Minibinder design against Protein SLM4

The target is Protein SLM4 from Cyberlindnera fabianii.

Target sequence: MVMLVARNFDDLLRQGLTPVPTTSKIVHALTITQPSGTPLSTVTQANDTHSLTKVKMYALVAVRQGISEEVSRLEIEDKDVYCCLVPGTQLGVVAVCEKGYPQGIIIKRMRNLRENLTELKKFEIDEEYGDGY

Starting binder sequence: QNEVEKRFQFKSDKKIAGLDEEFRETVKKWVRELLQELRKVMEDSDDDDSDDEPLIYKIAYYFLNKLVKKMIKIRKHQ

Folding the sequences together gives this model.
Amino acid sequence: MVMLVARNFDDLLRQGLTPVPTTSKIVHALTITQPSGTPLSTVTQANDTHSLTKVKMYALVAVRQGISEEVSRLEIEDKDVYCCLVPGTQLGVVAVCEKGYPQGIIIKRMRNLRENLTELKKFEIDEEYGDGY
Amino acid sequence: QNEVEKRFQFKSDKKIAGLDEEFRETVKKWVRELLQELRKVMEDSDDDDSDDEPLIYKIAYYFLNKLVKKMIKIRKHQ
Repeated sequence: MVMLVARNFDDLLRQGLTPVPTTSKIVHALTITQPSGTPLSTVTQANDTHSLTKVKMYALVAVRQGISEEVSRLEIEDKDVYCCLVPGTQLGVVAVCEKGYPQGIIIKRMRNLRENLTELKKFEIDEEYGDGY
Repeated sequence: QNEVEKRFQFKSDKKIAGLDEEFRETVKKWVRELLQELRKVMEDSDDDDSDDEPLIYKIAYYFLNKLVKKMIKIRKHQ
């Protein structure tokens, strides 16, 4: 899904990377995926091209494990990977976190992202169909 | 001709040997599809040949283990 709103996804995802005062642990990356697990939009903490490749691979695995509207957690290598489905869409959201990142914080952030993405997708319903009034 | 691939295939065959035929074929199919997609990600990354091939198989084996656990759960609930 390559659209004029791609820059809006990046801004929204970057909000989820904001440091939290109660921990020094970080979220390495956030990504939006197609149903296959193929990344559509990915933001990372640093200029880290190697992290981007790994993030894409982790996202593929997380989505292909099966996702639901409930946020779920996977431990892949030395990372905590969280994923969920955006309700009413075929989009996945995947967060790759430093191991031990506070679960309550990332789950809440994922739920907020999920809600915001649901709203943005509603405005894009007629992009392809032309008469979606 | 990759020794890592041969090792992966050997480990995979052992891991799925206890599953029913239908489940084994399903697991093989999904792992094969994942490997294809992982290779595409590695090729598209434009990273050098930093030997990411072992990473692909490590990730695929993780996926395989999760699938086998799910298949075992499904059989127990039947």

All structures and outcomes described here are computed predictions about the interface, and none has been measured.

The first mutant, Lys58Arg, is predicted to improve binding greatly and becomes the baseline. On the binder's third helix, lysine lies against target Glu77 and forms a salt bridge with it. Arginine keeps that bridge, and its broad guanidinium group may pair better with the carboxylate, though the contacts alone do not explain so large a gain.

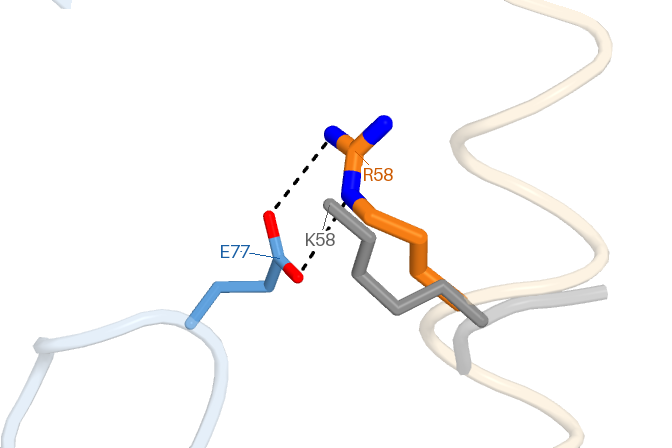
Lys58Arg beside target Glu77, with the old side chain gray, the new one orange and target residues blue. Dashes in these pictures mark polar contacts in a single prediction; the text counts only contacts that most of the models share.

Arg58Asp, at the same position, is predicted to impair binding severely. The salt bridge disappears, leaving aspartate only grazing target Glu77. A short, negative side chain probably makes a poor neighbor for this acidic residue, and the baseline keeps arginine.

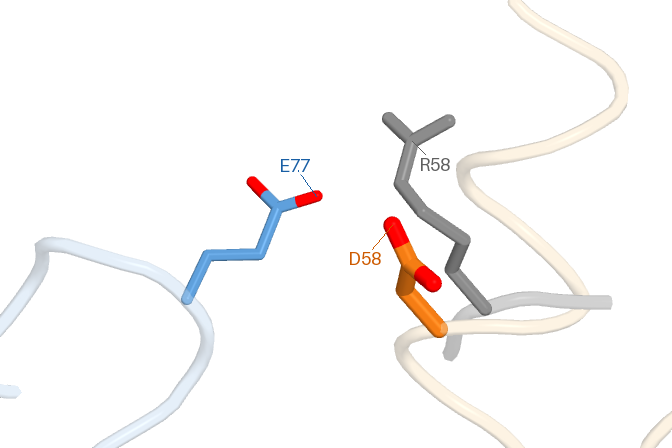
Arg58Asp with target Glu77.

With Met42Phe, on the binder's second helix, the modelled interface is essentially unchanged. Methionine rests against target Met57, whereas phenylalanine hardly reaches it, which suggests that this contact contributes little. The replacement is not carried forward.

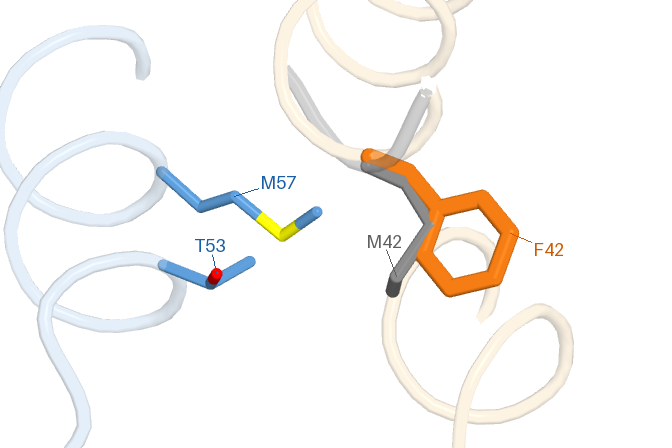
Met42Phe with target Thr53 and Met57.

Phe63Ile is predicted to destabilize the complex substantially. The phenylalanine ring, on the third helix, lies against target Arg64 and Gln65; isoleucine trades Arg64 for Val61. Binder Trp30 picks up Arg64, but binder Leu34 and Tyr62 lose target Val61, and binder Ile59 loses target Met57. The smaller, branched side chain seems to unsettle packing well beyond its own site.

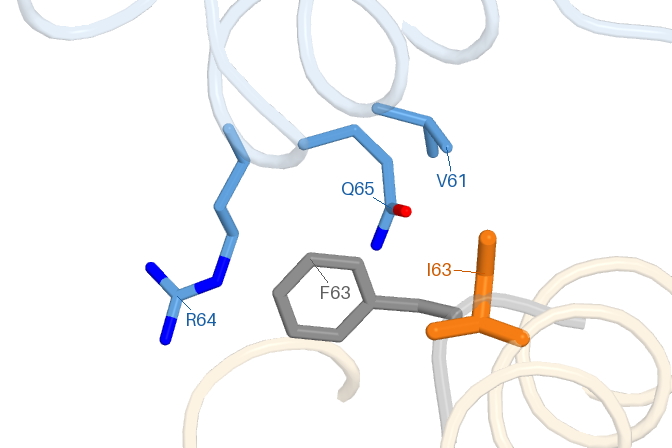
Phe63Ile with target Val61, Arg64 and Gln65.

Phe63Arg is predicted to be very harmful. The mutant cannot be placed reliably on the target, so its contacts are unknown. One plausible cause is that a positive charge replaces the ring right beside target Arg64, which is itself positive.

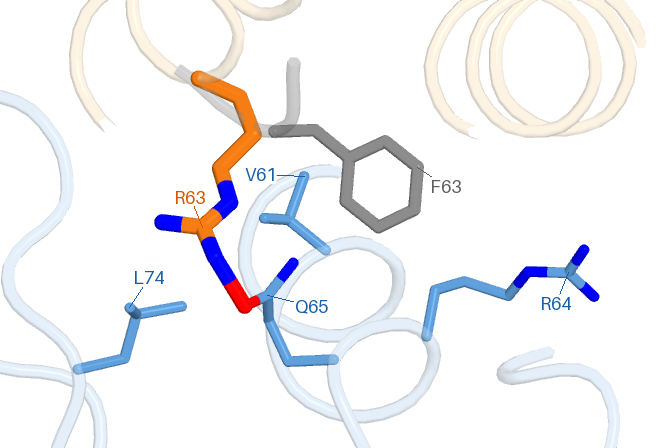
Phe63Arg with target Val61, Arg64, Gln65 and Leu74.

When Leu38Pro and Phe63Tyr are combined, the modelled interface deteriorates sharply, and no dependable arrangement of the two chains emerges. In the baseline, binder Leu38 sits against target Met57. Proline could disrupt the second helix there, while tyrosine adds a hydroxyl to the ring beside target Arg64 and Gln65. Their effects cannot be separated.

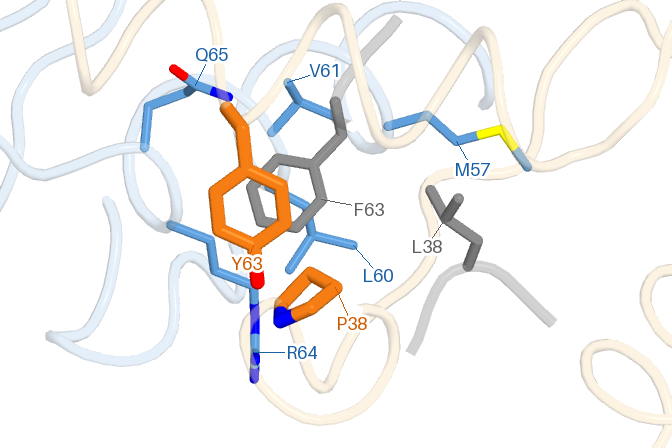
Leu38Pro and Phe63Tyr laid onto the earlier design's pose, with target Met57, Leu60, Val61, Arg64 and Gln65.

Glu37Trp is predicted to impair binding heavily. The glutamate, on the second helix, leans against target Leu60, and with tryptophan the binding position becomes uncertain. The rigid indole may be too large for the available space, even with a hydrophobic neighbor.

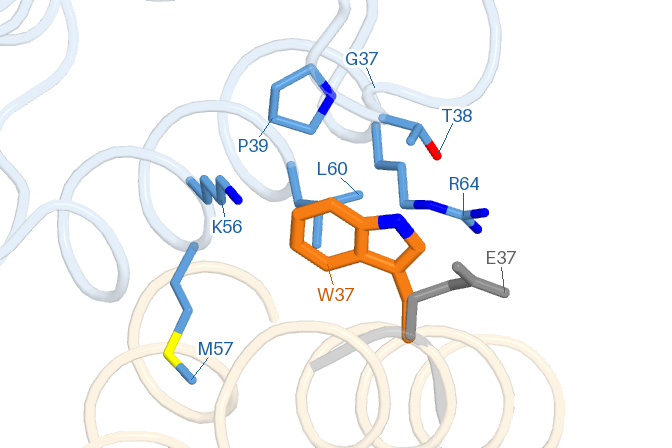
Glu37Trp laid onto the earlier design's pose, with nearby target residues including Thr38, Pro39, Leu60 and Arg64.

A turn further along that helix, Val41His is predicted to destabilize the complex markedly. Valine fits against target Thr53, Lys56 and Met57, but histidine retains only Lys56. Binder Arg58 also ends up near the like charge of target Lys54. The site appears to suit a compact hydrophobic group better than a polar ring.

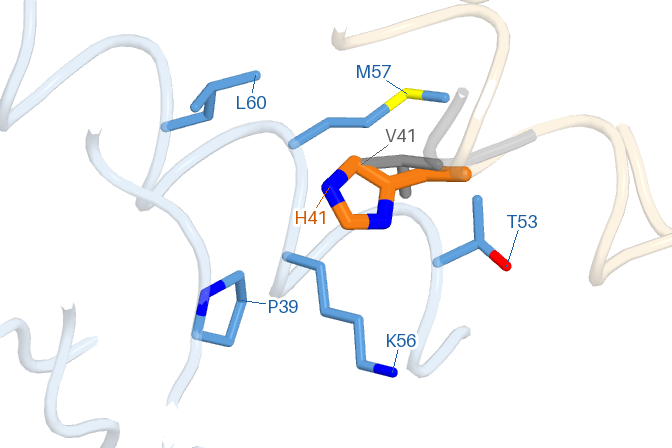
Val41His with target Pro39, Thr53, Lys56, Met57 and Leu60.

The double mutant carrying Glu33Lys and Phe63Leu is predicted to be highly harmful, and its docking is unresolved. Binder Glu33 only brushes target Arg64 in the baseline, but lysine would bring a like charge near it. Leucine removes the aromatic ring from beside target Arg64 and Gln65. This mutant alone cannot show which matters more.

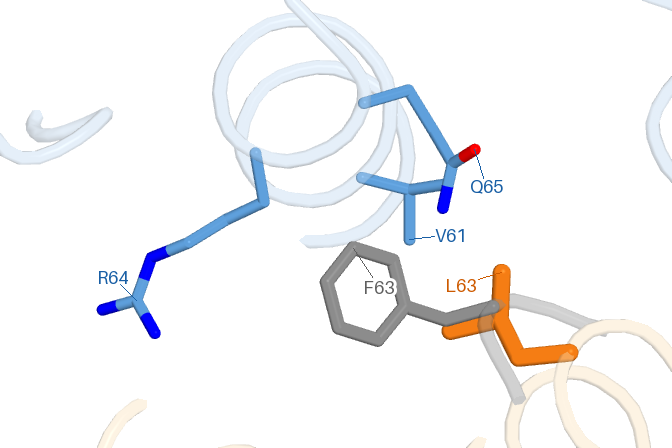
Phe63Leu from the double mutant, with target Val61, Arg64 and Gln65.

Met42Leu together with Ile59Trp is predicted to impair binding greatly, again leaving no trustworthy model of the complex. Both original residues touch target Met57, and Ile59, on the third helix, also meets target Tyr58 and Val61. Crowding by tryptophan is a reasonable suspicion, since position 42 tolerates phenylalanine, but neither replacement is tested alone.

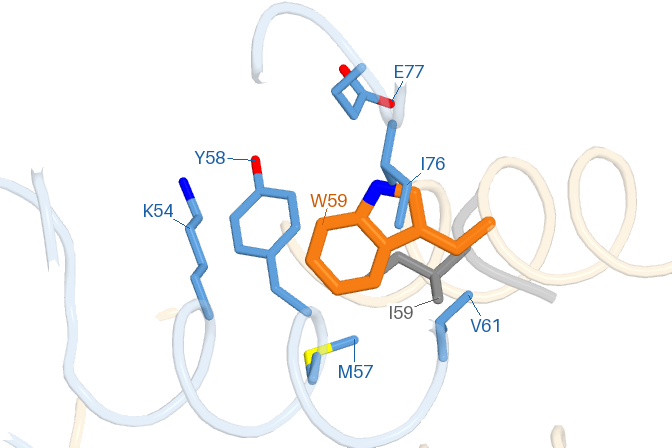
Ile59Trp with target Lys54, Met57, Tyr58, Val61, Ile76 and Glu77.

With Leu34Val, the modelled interface improves, and this mutant becomes the baseline. On the second helix, leucine contacts target Val61, whereas valine settles against target Arg64. The shorter side chain may let the helices seat more comfortably. The gain comes even though binder Arg58 moves close to the positive charge of target Lys54.

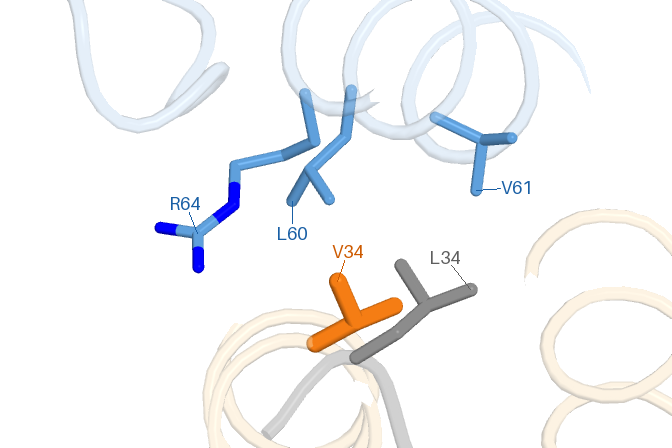
Leu34Val with target Leu60, Val61 and Arg64.

Pairing Leu38Pro with Leu55Ser is predicted to destabilize the complex severely, and the binder has no well-defined placement. In the baseline, Leu38 covers target Met57 and Leu60, while Leu55, on the third helix, covers target Lys54 and Met57. Losing both leucines probably strips hydrophobic packing from around Met57, and proline may distort its helix, but their shares are unknown.

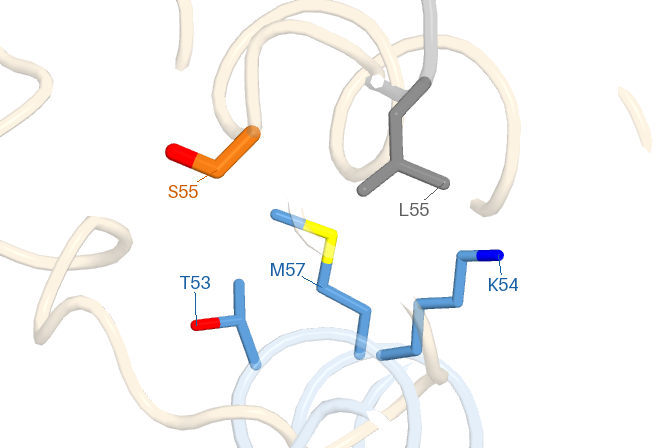
Leu55Ser from the double mutant, laid onto the earlier design's pose, with target Thr53, Lys54 and Met57.

Phe63Leu, now on its own, is predicted to be very harmful. Phenylalanine spans target Val61, Arg64 and Gln65 in this baseline, and leucine yields no credible bound structure. This replacement could therefore account for the earlier loss with Glu33Lys. Taken with the isoleucine and arginine mutants, it suggests that the site needs a flat aromatic ring as well as hydrophobicity.

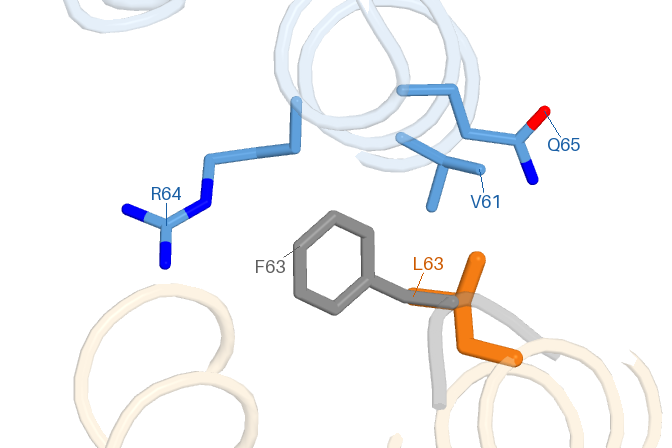
Phe63Leu alone, with target Val61, Arg64 and Gln65.

Under Ser45Leu and Arg58Tyr, the modelled interface deteriorates badly, to the point that new contacts cannot be assigned. Serine, in the binder loop after the second helix, hydrogen-bonds to target Thr53, which a leucine side chain cannot do. Tyrosine removes the like charge near target Lys54 but also gives up the salt bridge to target Glu77. Either lost polar interaction could contribute.

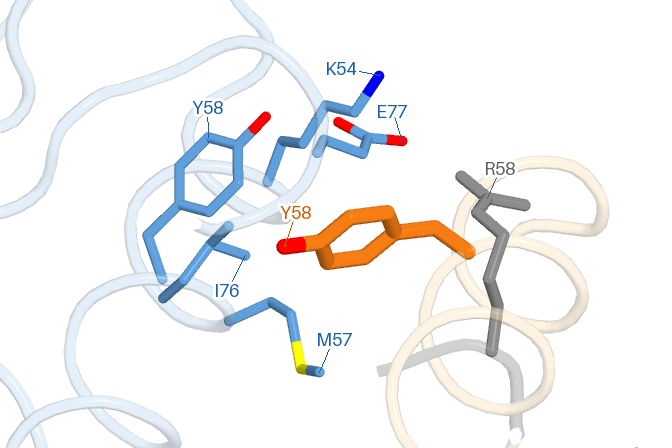
Arg58Tyr with target Lys54, Met57, Tyr58, Ile76 and Glu77.

Leu55Trp is predicted to impair binding drastically. Leucine nestles against target Lys54 and Met57, while the tryptophan mutant finds no convincing fit. The position probably needs a hydrophobic side chain of moderate size, with little room for an indole.

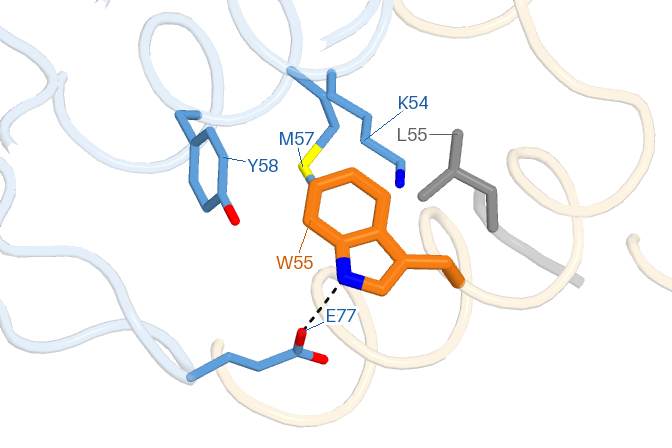
Leu55Trp with target Lys54, Met57, Tyr58 and Glu77.

The combination of Leu38Phe and Lys66Gln is predicted to be harmless, with no clear benefit, and is not kept. Phenylalanine retains leucine's contacts with target Met57 and Leu60 and adds Val61. On the third helix, Lys66 has no persistent partner in this baseline, and glutamine only skims target Gln65. Elsewhere, binder Val41 trades target Met57 for Thr53 and binder Ile56 gains Met57, while binder Ser45 loses packing against Thr53 and binder Ile59 against Val61. These shifts may roughly cancel.

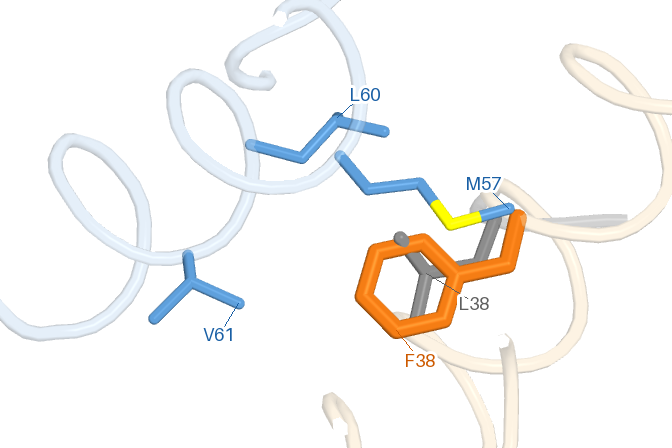
Leu38Phe with target Met57, Leu60 and Val61.

Asp52Leu with Tyr62Arg, both on the third helix, is predicted to stabilize the complex and becomes the baseline. Aspartate has no lasting target contact, whereas leucine lies against target Thr53, Lys54 and Met57, plausibly extending the hydrophobic patch. Arginine gives up tyrosine's packing against target Val61 and Glu75, but keeps both the hydrogen bond to the Glu75 backbone and the contact with Ile76, and adds a hydrogen bond to target Gln65.

Around them, binder Asp49 gains a salt bridge to target Lys54, binder Arg58 is no longer close to that lysine, and binder Leu38 reaches target Val61. Binder Leu55 shifts from target Met57 to Tyr58, which binder Ile59 releases. Neither replacement can be credited separately.

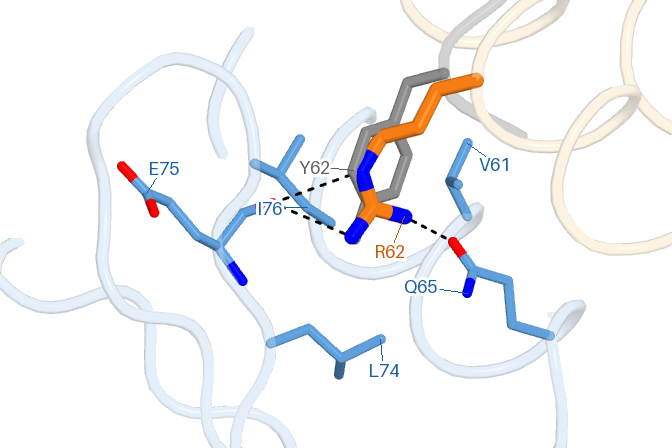
Tyr62Arg with target Val61, Gln65, Leu74, Glu75 and Ile76.

The best design overall carries Leu34Val, Asp52Leu, Lys58Arg and Tyr62Arg. It is predicted to bind far better than the starting binder, and its interface is modelled with confidence.

Final binder sequence: QNEVEKRFQFKSDKKIAGLDEEFRETVKKWVREVLQELRKVMEDSDDDDSDLEPLIYRIAYRFLNKLVKKMIKIRKHQ

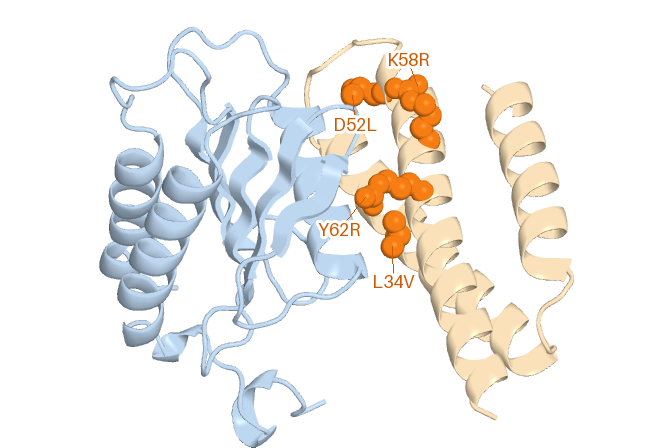
The final complex, with the target pale blue, the binder pale orange and side chains that differ from the start shown as orange spheres.

Against this target, the predictions favor closely fitted hydrophobic side chains along the helical face bearing Met57, Leu60 and Val61. On the binder, this means valine at 41, leucine at 38 and 55, and isoleucine at 56 and 59, joined by leucine at 52 in the best design. Phenylalanine appears tolerable at 38 and 42 but brings no evident gain. Beside target Arg64, the models prefer valine to leucine at binder position 34, and phenylalanine to every alternative tried at 63.

Around this core, they favor complementary polar groups, above all binder Arg58 opposite target Glu77. The final model also pairs binder Glu33 with target Arg64, binder Asp49 with target Lys54, and binder Arg62 with target Gln65 and the Glu75 backbone, although none of these is tested in isolation.

The predictions argue against an acidic residue at binder position 58, histidine at 41, tryptophan at 37 or 55, and aliphatic or positive side chains at 63. Proline at 38 and tryptophan at 59 are also suspect, though each appears only alongside another replacement.